The target is the C-terminal domain of the DNA helicase subunit RuvA: MGRCNGCGLHSHLVIPQDDNKRYLCPVCYENEIEYNETLEAFQEALALGYSPKEALRDLEDCVESSPKALSEIRSVVKYGV

The starting binder is an antibody Fv: VH: DVQLQESGPSLVKPSQTLSLTCSVTGDSITEGDWSWIRKFPGNRLEYMGYVDDDGNTYYNPSLKSRISITRDTSKNQYYLDLNSVTTEDTATYYCANRRRGYWGQGTLVTVSA VL: DIVLTQSPATLSVTPGNSVSLSCRASQSIGASAHWYQQKSHESPRLLIKYAHHLKSGIPSRFRGRGRGTRFRLSINSVETEDFGMYFCQQMGITSSTFGGGTKLEIK

Co-folded model of the target and the binder:
């Protein structure tokens, strides 16, 4: 049993991250994977010639896209940052 | 809704040029990338090439001496020409939006004397 | 050219059991692997984009995994409507390739 650095709750299973510097419960572990994979997919779409707006629309059409990552991408697309 | 429809002859003689049309409705072919893909007997898929929103073309190297993809933006259509066909070019030909993965219904083209 | 090798070529399964289909790339393709389903007399249907991202409208029993050179498509509790051909696709700027396919059939 350990404390999750993502949500702050205790969990029967924690997964080590960053060379044992932090630990995640299974839920937070999966959320971090989805977040990173969504950002990578956005970058892959840009490399394939999608505009930022097209890439965002394409990822919004996918169920497994991270809501947190999409929110950050929307900000970049809207404000150009 | 985006719809793609292939049209053209179902029978072509060896050494001739196979010519197909893809008619697109519900989207403009001046936006996005538009592909040709074929499926051989035995379920093997081959990506043939595409035309991008600027009209640039990108071809499968195995076909580059024989293939041409063109478009007519006023008709919202794009085309496949495959020169010097042989019986090995017998396949079902599909048009598709490259990035979004929408495909037409496909059209069987048989190359036979 | 990037070669995608799918295995097994045929996978026989009893409905209700789970399966995993493999796609291996000859060189790293990052997350640029996509999965299609094709049933008899139908056009291919896009299931998963960018290795992991389930297309809207596709049942949640389908899941994609992988990065680099090794990719898997999983179907949890196969249903009778799932039988057919499955293809992985690599998509690059100047080229795209498909795997040879896996036939999923009833045992």
């Amino acid at each position: 049993m350990g404390r999750c650095n993502g949500c702050g709750l205790h969990s029967h299973l924690v997964i080590p991250q960053d060379d044992n510097k932090r630990y995640l419960c299974p839920v937070c572990y999966e959320n971090e994977i989805e977040y990173n994979e969504t950002l990578e997919a956005f970058q892959e779409a840009l490399a394939l010639g999608y505009s930022p707006k097209e890439a965002l629309r394409d990822l919004e059409d996918c169920v497994e896209s991270s809501p947190k990552a999409l929110s950050e991408i929307r900000s970049v697309v809207k404000y150009g940052v | 809704d985006v719809q793609l429809q292939e049209s053209g002859p179902s029978l072509v003689k060896p050494s001739q040029t196979l010519s197909l049309t893809c008619s697109v409705t519900g989207d403009s072919i001046t936006e996005g990338d538009w592909s040709w893909i074929r499926k051989f007997p035995g379920n093997r898929l081959e990506y043939m090439g595409y035309v991008d929103d600027d009209g640039n073309t990108y071809y499968n190297p195995s076909l580059k001496s024989r293939i041409s993809i063109t478009r007519d933006t006023s008709k919202n259509q794009y085309y496949l020409d495959l020169n010097s066909v042989t019986t090995e070019d017998t396949a079902t030909y599909y048009c598709a939006n490259r990035r979004r993965g929408y495909w037409g219904q496909g059209t069987l083209v048989t190359v036979s004397a | 050219d990037i070669v995608l090798t799918q295995s097994p070529a045929t996978l026989s399964v009893t409905p209700g059991n789970s399966v995993s289909l493999s796609c291996r790339a000859s060189q790293s393709i990052g997350a640029s692997a996509h999965w299609y389903q094709q049933k008899s007399h139908e056009s291919p249907r896009l299931l998963i984009k960018y290795a992991h991202h389930l297309k809207s409208g596709i049942p949640s029993r389908f899941r994609g995994r992988g990065r680099g050179t090794r990719f898997r498509l999983s179907i949890n509790s196969v249903e009778t409507e799932d039988f057919g051909m499955y293809f992985c696709q690599q998509m690059g700027i100047t080229s795209s390739t498909f795997g040879g396919g896996t036939k999923l059939e009833i045992k």

The site is mostly helical and rich in acidic residues, including target E40, E44, E54, D58 and D61. Among them lie the nonpolar A41, A45, L48 and L59, with loops contributing G49, Y50, C62, V63 and S65. The light chain makes most of the starting contacts, largely through CDR-L2, while heavy-chain CDR-H3 reaches target Y50, E54 and R57.

Numbering runs sequentially along each chain and follows no antibody scheme. All structures and outcomes here are computed, and none has been tested by experiment.

## Candidate 1: light-chain 50

Light-chain Y50→R replaces a CDR-L2 tyrosine that rests against target A41, A45 and L59. The candidate underperforms the starting design in silico. No reliable pose emerges, but a flexible, charged side chain is probably a poor substitute for a ring on this nonpolar patch, even with acids nearby.

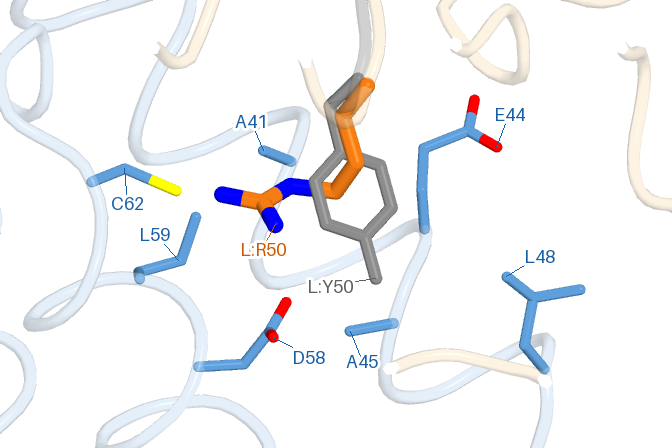
Light-chain Y50→R overlaid on the earlier pose, with the old side chain gray, the new one orange, and target residues including A41, A45 and L59 blue. Dashes in these pictures mark polar contacts in a single prediction; the text follows the consensus of the predictions, so the two can differ.

## Candidate 2: light-chain 32 and 55

Light-chain S32→Y enlarges a residue that only grazes target E44 and L48, while light-chain K55→H replaces a lysine salt-bridged to target D61. The pair scores below the starting design. Its placement is uncertain, and the cause could be crowding by tyrosine, loss of the lysine's charge, or both.

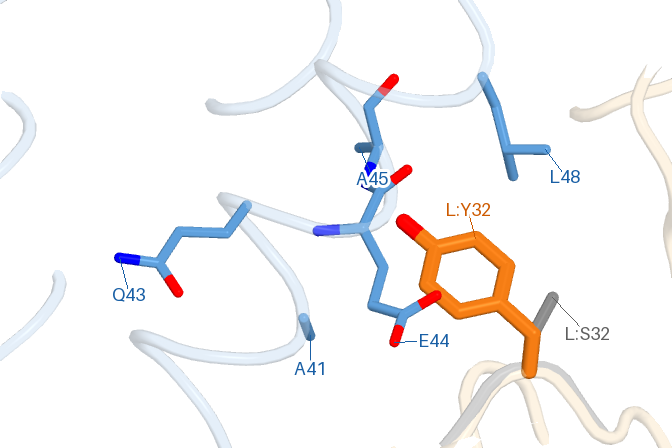
Light-chain S32→Y overlaid on the earlier pose, near target E44 and L48.

## Candidate 3: light-chain 50

Light-chain Y50→I puts a branched aliphatic residue in place of the ring on target A41, A45 and L59. In silico, it underperforms the starting design. There is no dependable pose to inspect, but the result suggests that hydrophobicity alone is insufficient and that tyrosine's reach or shape matters.

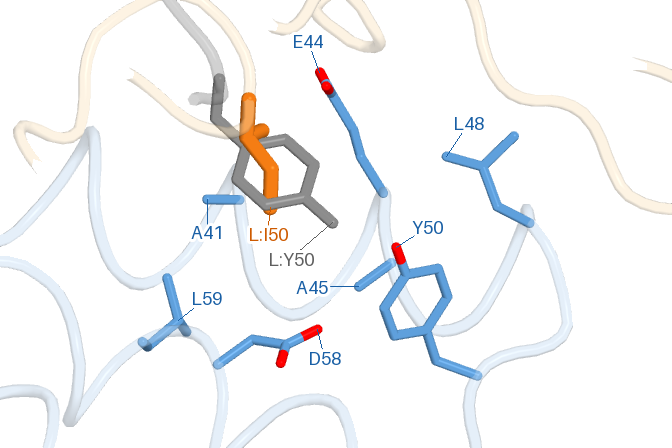
Light-chain Y50→I beside target A41, A45 and L59.

## Candidate 4: heavy-chain 99 and light-chain 50

Heavy-chain R99→H replaces an arginine that forms a salt bridge with target E54, lies against target Y50, and hydrogen-bonds to both G49 and Y50. Light-chain Y50→V accompanies it, removing the ring from target A41, A45 and L59. This candidate scores below the starting design. The binding mode is unresolved, and with both a charge and a packing surface altered, neither edit can be singled out.

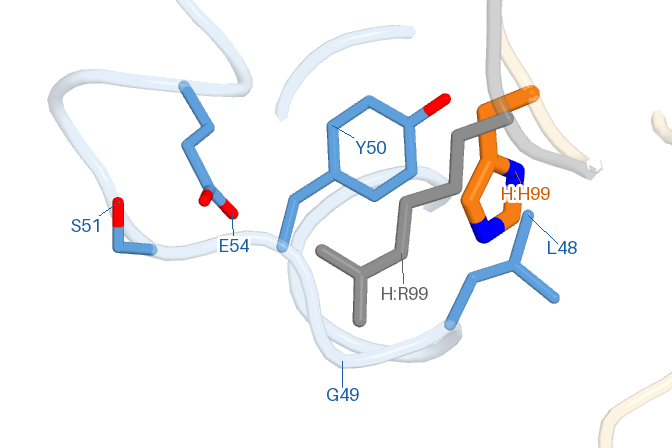
Heavy-chain R99→H overlaid on the earlier pose, near target G49, Y50 and E54.

## Candidate 5: light-chain 54

Light-chain L54→Q changes a residue whose backbone hydrogen-bonds to the backbone of target V63. The candidate scores level with the starting design, which stays in place. Glutamine could make the same backbone bond, which may explain the tolerance, although the pose is too uncertain to confirm it.

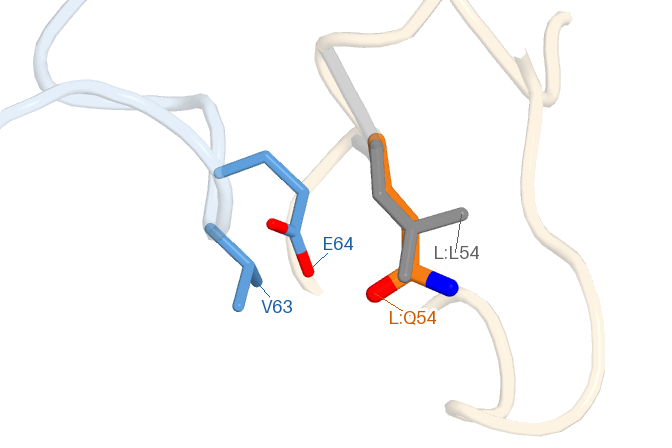
Light-chain L54→Q beside target V63 and E64.

## Candidate 6: light-chain 50

Light-chain Y50→V now appears alone, shortening the side chain that covers target A41, A45 and L59. It underperforms the starting design in silico. No trustworthy pose results, but valine is plausibly too small to span the patch. This edit could by itself account for candidate 4, leaving the effect of that candidate's histidine open.

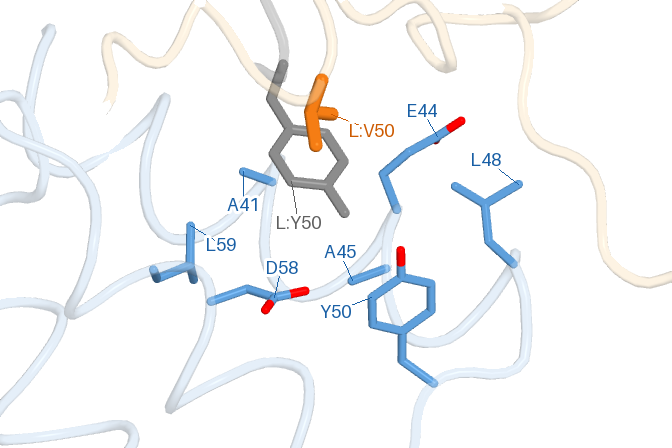
Light-chain Y50→V with target A41, A45 and L59.

## Candidate 7: light-chain 55

Light-chain K55→G removes the side chain that pairs with target D61. The result scores below the starting design. Although the model cannot place it reliably, loss of the salt bridge is a likely cause and would also fit candidate 2. Glycine may additionally loosen the loop.

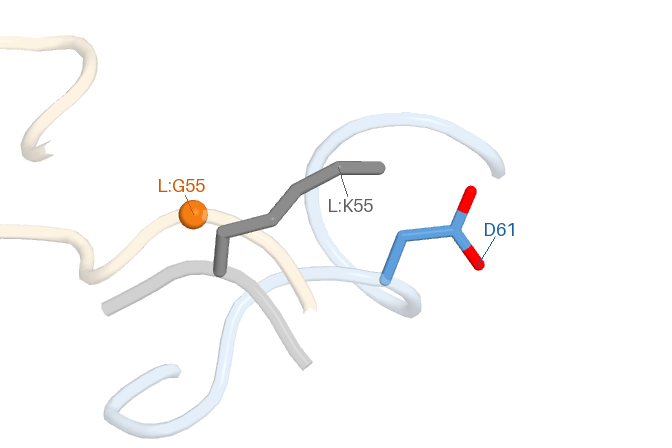
Light-chain K55→G opposite target D61.

## Candidate 8: light-chain 52

Light-chain H52→N replaces a histidine lying against target E37. The candidate scores about even with the starting design and is set aside. Asparagine only brushes target E37 and E64, while light-chain H53 gains contact with E37 and loses it with T38. The original contact may be minor, or the neighbor may compensate.

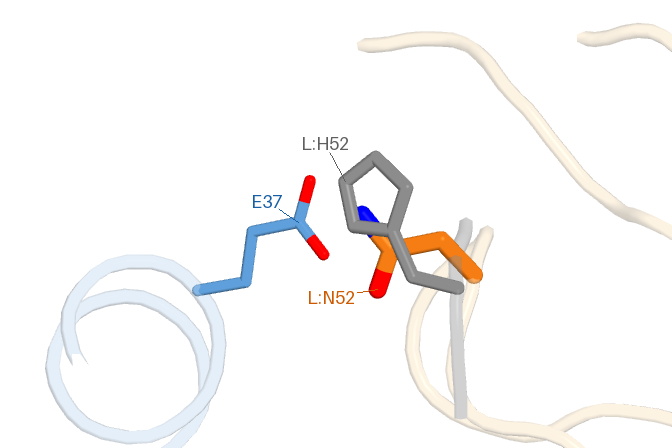
Light-chain H52→N next to target E37.

## Candidate 9: light-chain 53

Light-chain H53→I replaces a histidine that touches target T38, C62 and S65 and hydrogen-bonds to S65. It scores on a par with the starting design, still the best design so far. Isoleucine retains only the C62 contact, suggesting that the bond to S65 is dispensable.

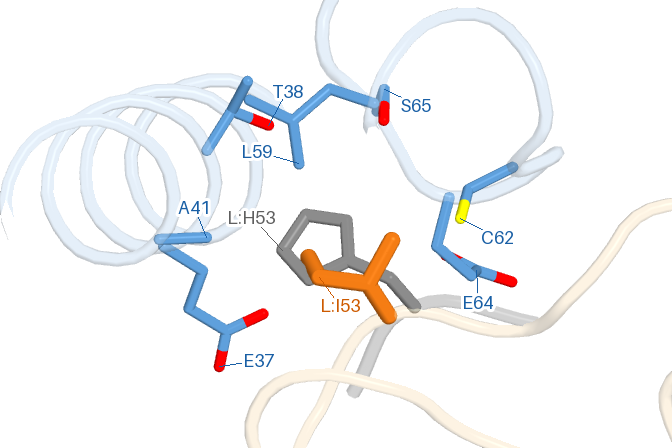
Light-chain H53→I among target T38, C62 and S65.

## Candidate 10: light-chain 50

Light-chain Y50→G strips away the whole side chain facing target A41, A45 and L59. Against the starting design, it underperforms in silico. The pose is again unreliable. Arginine, isoleucine, valine and glycine all lack a broad, flat ring, so that feature is probably what the patch favors.

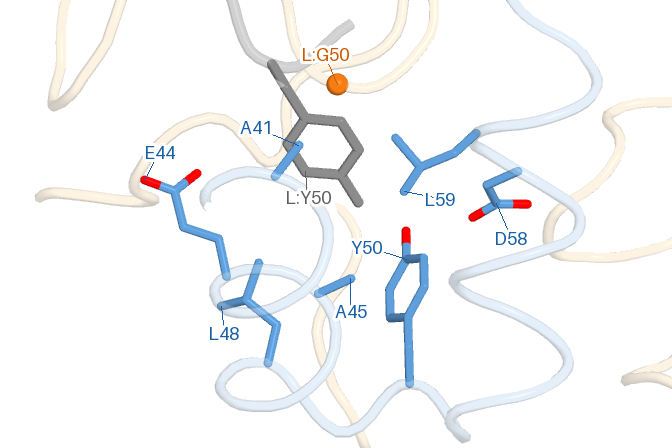
Light-chain Y50→G facing target A41, A45 and L59.

## Candidate 11: light-chain 53

Light-chain H53→L exchanges the histidine that contacts target T38, C62 and S65 for leucine. This candidate outperforms the starting design in silico and becomes the best design so far.

Leucine sits against target A41 as well as C62. Elsewhere, heavy-chain R100 gains a salt bridge with target D61, and light-chain K49 shifts its packing from target D58 to C62. Leucine branches farther from the backbone than isoleucine does, which may let it reach nonpolar surface that its isomer misses.

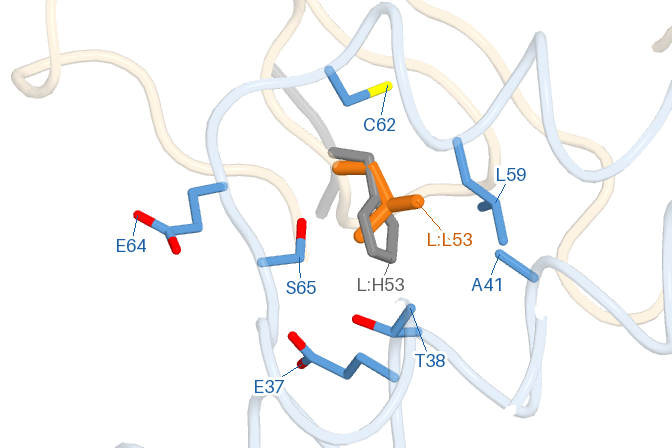
Light-chain H53→L among target A41, C62 and S65.

## Candidate 12: heavy-chain 99

Heavy-chain R99→K alters the residue that, in the design carrying light-chain L53, packs against target Y50 and E54 and forms a salt bridge with E54. The candidate scores level with the best design so far, so arginine stays. Lysine preserves those contacts and makes a backbone hydrogen bond to target Y50, with some rearrangement at light-chain K49 and heavy-chain R100. Either long, positive side chain appears to serve.

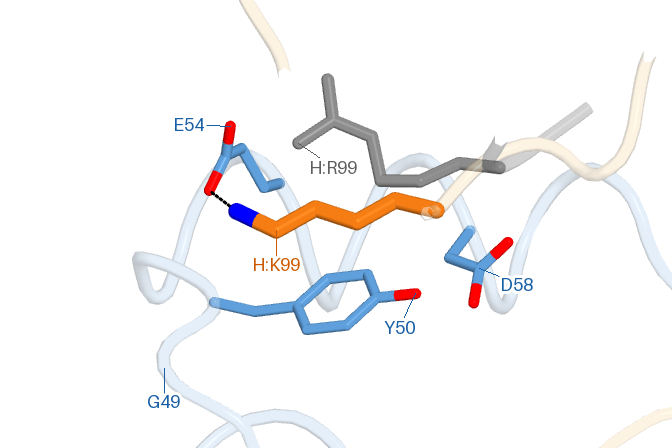
Heavy-chain R99→K beside target Y50 and E54.

## Candidate 13: light-chain 54

Light-chain L54→H places a ring on the residue that pairs backbones with target V63. It scores below the best design so far. The backbone bond survives and histidine adds contact with target E64, but light-chain L53 loses target A41. Since glutamine was tolerated earlier, polarity alone is an unlikely cause, and the rigid ring may be nudging the loop.

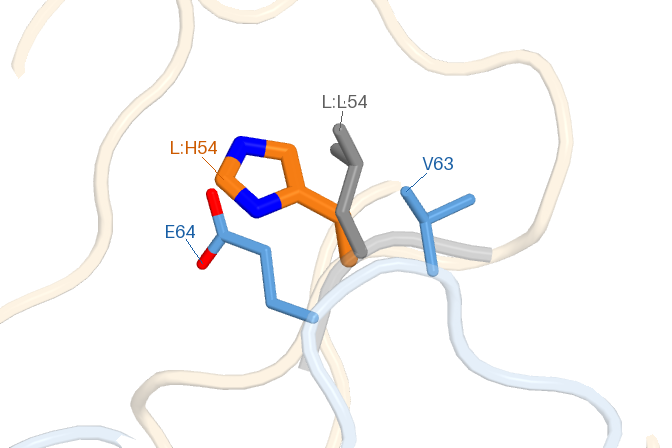
Light-chain L54→H beside target V63 and E64.

## Candidate 14: light-chain 56 and 93

Light-chain S56→L replaces a serine that hydrogen-bonds to the backbone of target D61, including a bond from its own backbone. Light-chain I93→L changes a CDR-L3 residue resting on target L48. Together they outperform the best design so far in silico, and both are carried forward.

Light-chain L56 keeps the backbone-to-backbone bond, gives up the other, and lies across target D61, C62 and V63. Light-chain L93 stays on target L48, now joined by light-chain M91. Greater nonpolar burial plausibly explains the gain, though neither edit is tested alone.

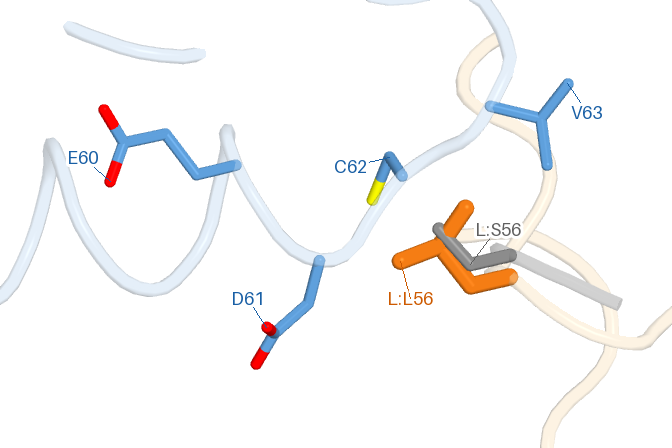
Light-chain S56→L against target D61, C62 and V63.

## Candidate 15: heavy-chain 99

Heavy-chain R99→H, this time by itself, replaces the arginine that pairs with target E54 and both packs against and hydrogen-bonds to target Y50. It scores far below the best design so far.

Histidine keeps only the packing on target Y50. Light-chain A31 also loses target E44, and light-chain L53 loses target A41. Lysine was tolerated where the shorter, mostly neutral histidine is not, so a positive charge that reaches E54 is probably the key requirement.

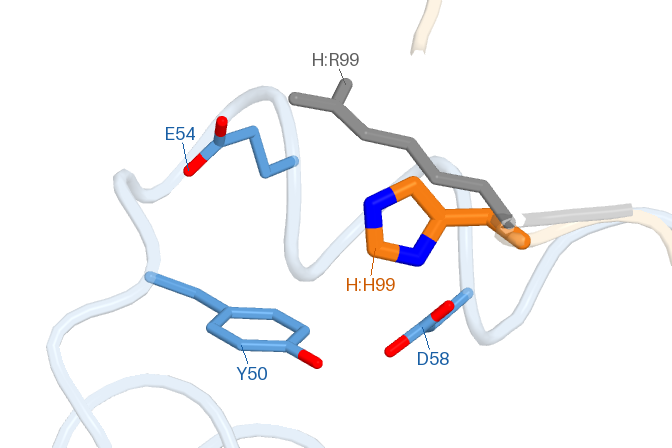
Heavy-chain R99→H near target Y50 and E54, with the old binder overlaid on the new pose.

## Candidate 16: heavy-chain 101

Heavy-chain G101→H adds a side chain at a CDR-H3 position with no consistent target contact. The candidate scores above the best design so far and takes its place.

Histidine only skims target Y50 and D58, too little to explain the gain directly. Light-chain K49, however, gains a salt bridge with target D61 and a hydrogen bond to the backbone of D58, and light-chain L53 reaches target L59. Heavy-chain R100 loses its bridge to D61, and light-chain A31 its contact with E44. The benefit may come indirectly, from repositioned neighbors.

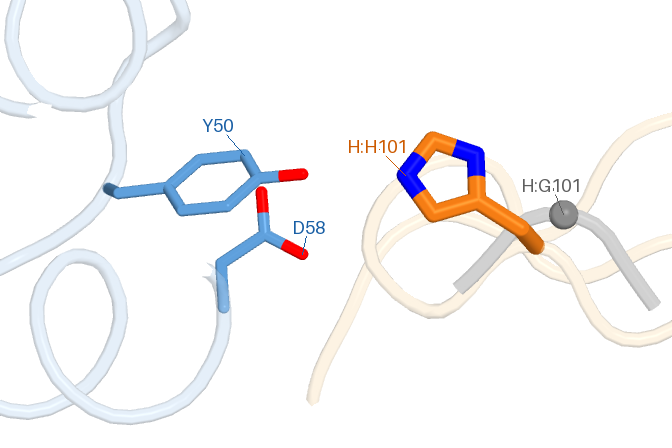
Heavy-chain G101→H near target Y50 and D58.

## Candidate 17: light-chain 93

Light-chain L93→R puts a charged residue where leucine rests on target L48. It scores about the same as the best design so far and is not kept. Arginine still packs on L48 and adds a hydrogen bond to the backbone of target A47, while heavy-chain R99 loses its backbone bond to target Y50. Arginine's aliphatic stem probably stands in for leucine, and the hydrogen-bond changes may cancel.

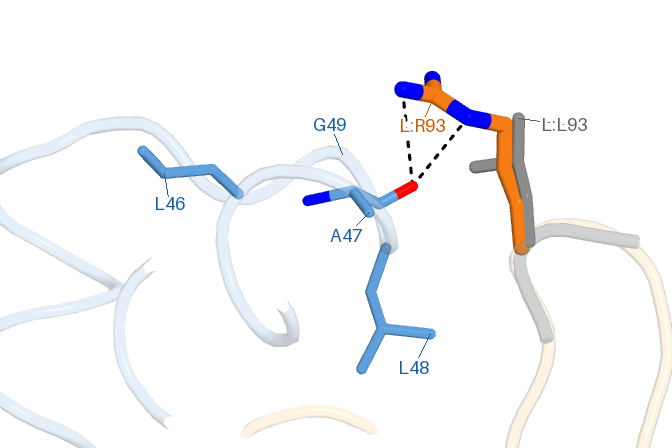
Light-chain L93→R beside target A47 and L48.

## Candidate 18: light-chain 32

Light-chain S32→Q lengthens the serine that sits just within reach of target E44 and L48. The candidate scores even with the best design so far, and serine stays. Glutamine packs against both residues and hydrogen-bonds to the side chain and backbone of E44, which light-chain A31 also touches again. These added contacts bring no clear gain, perhaps because the polar groups must give up water to form them.

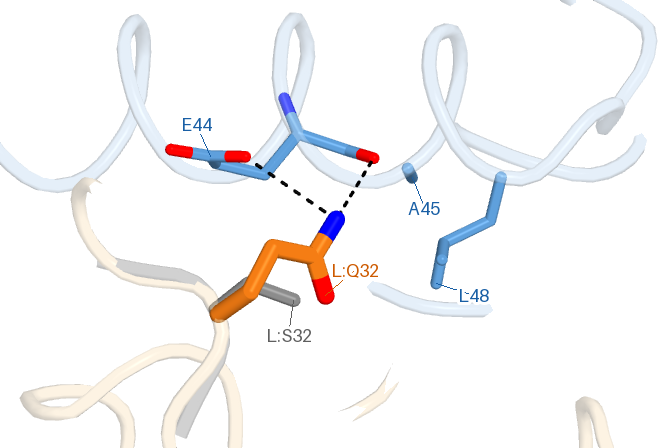
Light-chain S32→Q against target E44 and L48.

## The overall best design

Candidate 16 is the overall best, carrying light-chain H53→L, S56→L and I93→L with heavy-chain G101→H. It scores far above the starting design, and its interface is predicted with confidence.

Its sequence is: VH: DVQLQESGPSLVKPSQTLSLTCSVTGDSITEGDWSWIRKFPGNRLEYMGYVDDDGNTYYNPSLKSRISITRDTSKNQYYLDLNSVTTEDTATYYCANRRRHYWGQGTLVTVSA VL: DIVLTQSPATLSVTPGNSVSLSCRASQSIGASAHWYQQKSHESPRLLIKYAHLLKLGIPSRFRGRGRGTRFRLSINSVETEDFGMYFCQQMGLTSSTFGGGTKLEIK

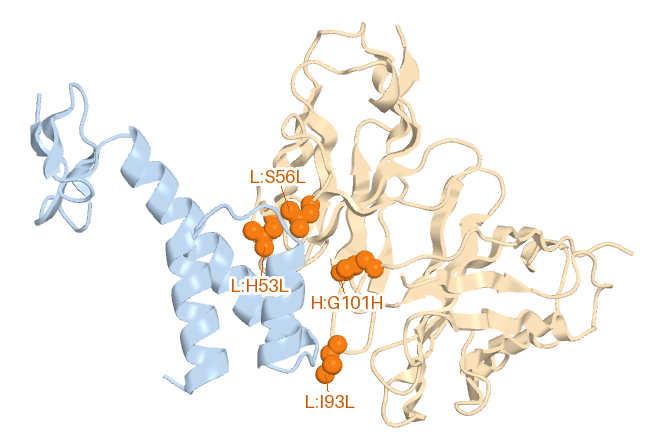
The whole final complex, with the target pale blue, the binder pale orange, and side chains that differ from the start as orange spheres.

## What this target wants

The predictions favor a nonpolar center flanked by positive charges that reach the target's acids. Light-chain 50 wants its tyrosine, which in the final model covers target A41, E44 and A45 and hydrogen-bonds to D58. Light-chain 53 does best as leucine, against target A41, L59 and C62. Leucines at light-chain 56 and 93 are favored as a pair, covering target D61 to V63 and L48 respectively, although 93 also accepts arginine.

Heavy-chain 99 needs arginine or lysine for target E54, and light-chain 55 is best left as lysine for D61. Light-chain K49 pairs with target D58 and D61, and light-chain R67 with E40, though neither is tested by an edit. The backbones of light-chain 54 and 56 bond to target V63 and D61, and histidine at heavy-chain 101 seems to help indirectly.

The predictions argue against small, aliphatic or positively charged replacements for light-chain Y50, histidine at heavy-chain 99 or light-chain 54, and glycine at light-chain 55. Extra hydrogen bonds from light-chain 32 or 93 offer no clear advantage.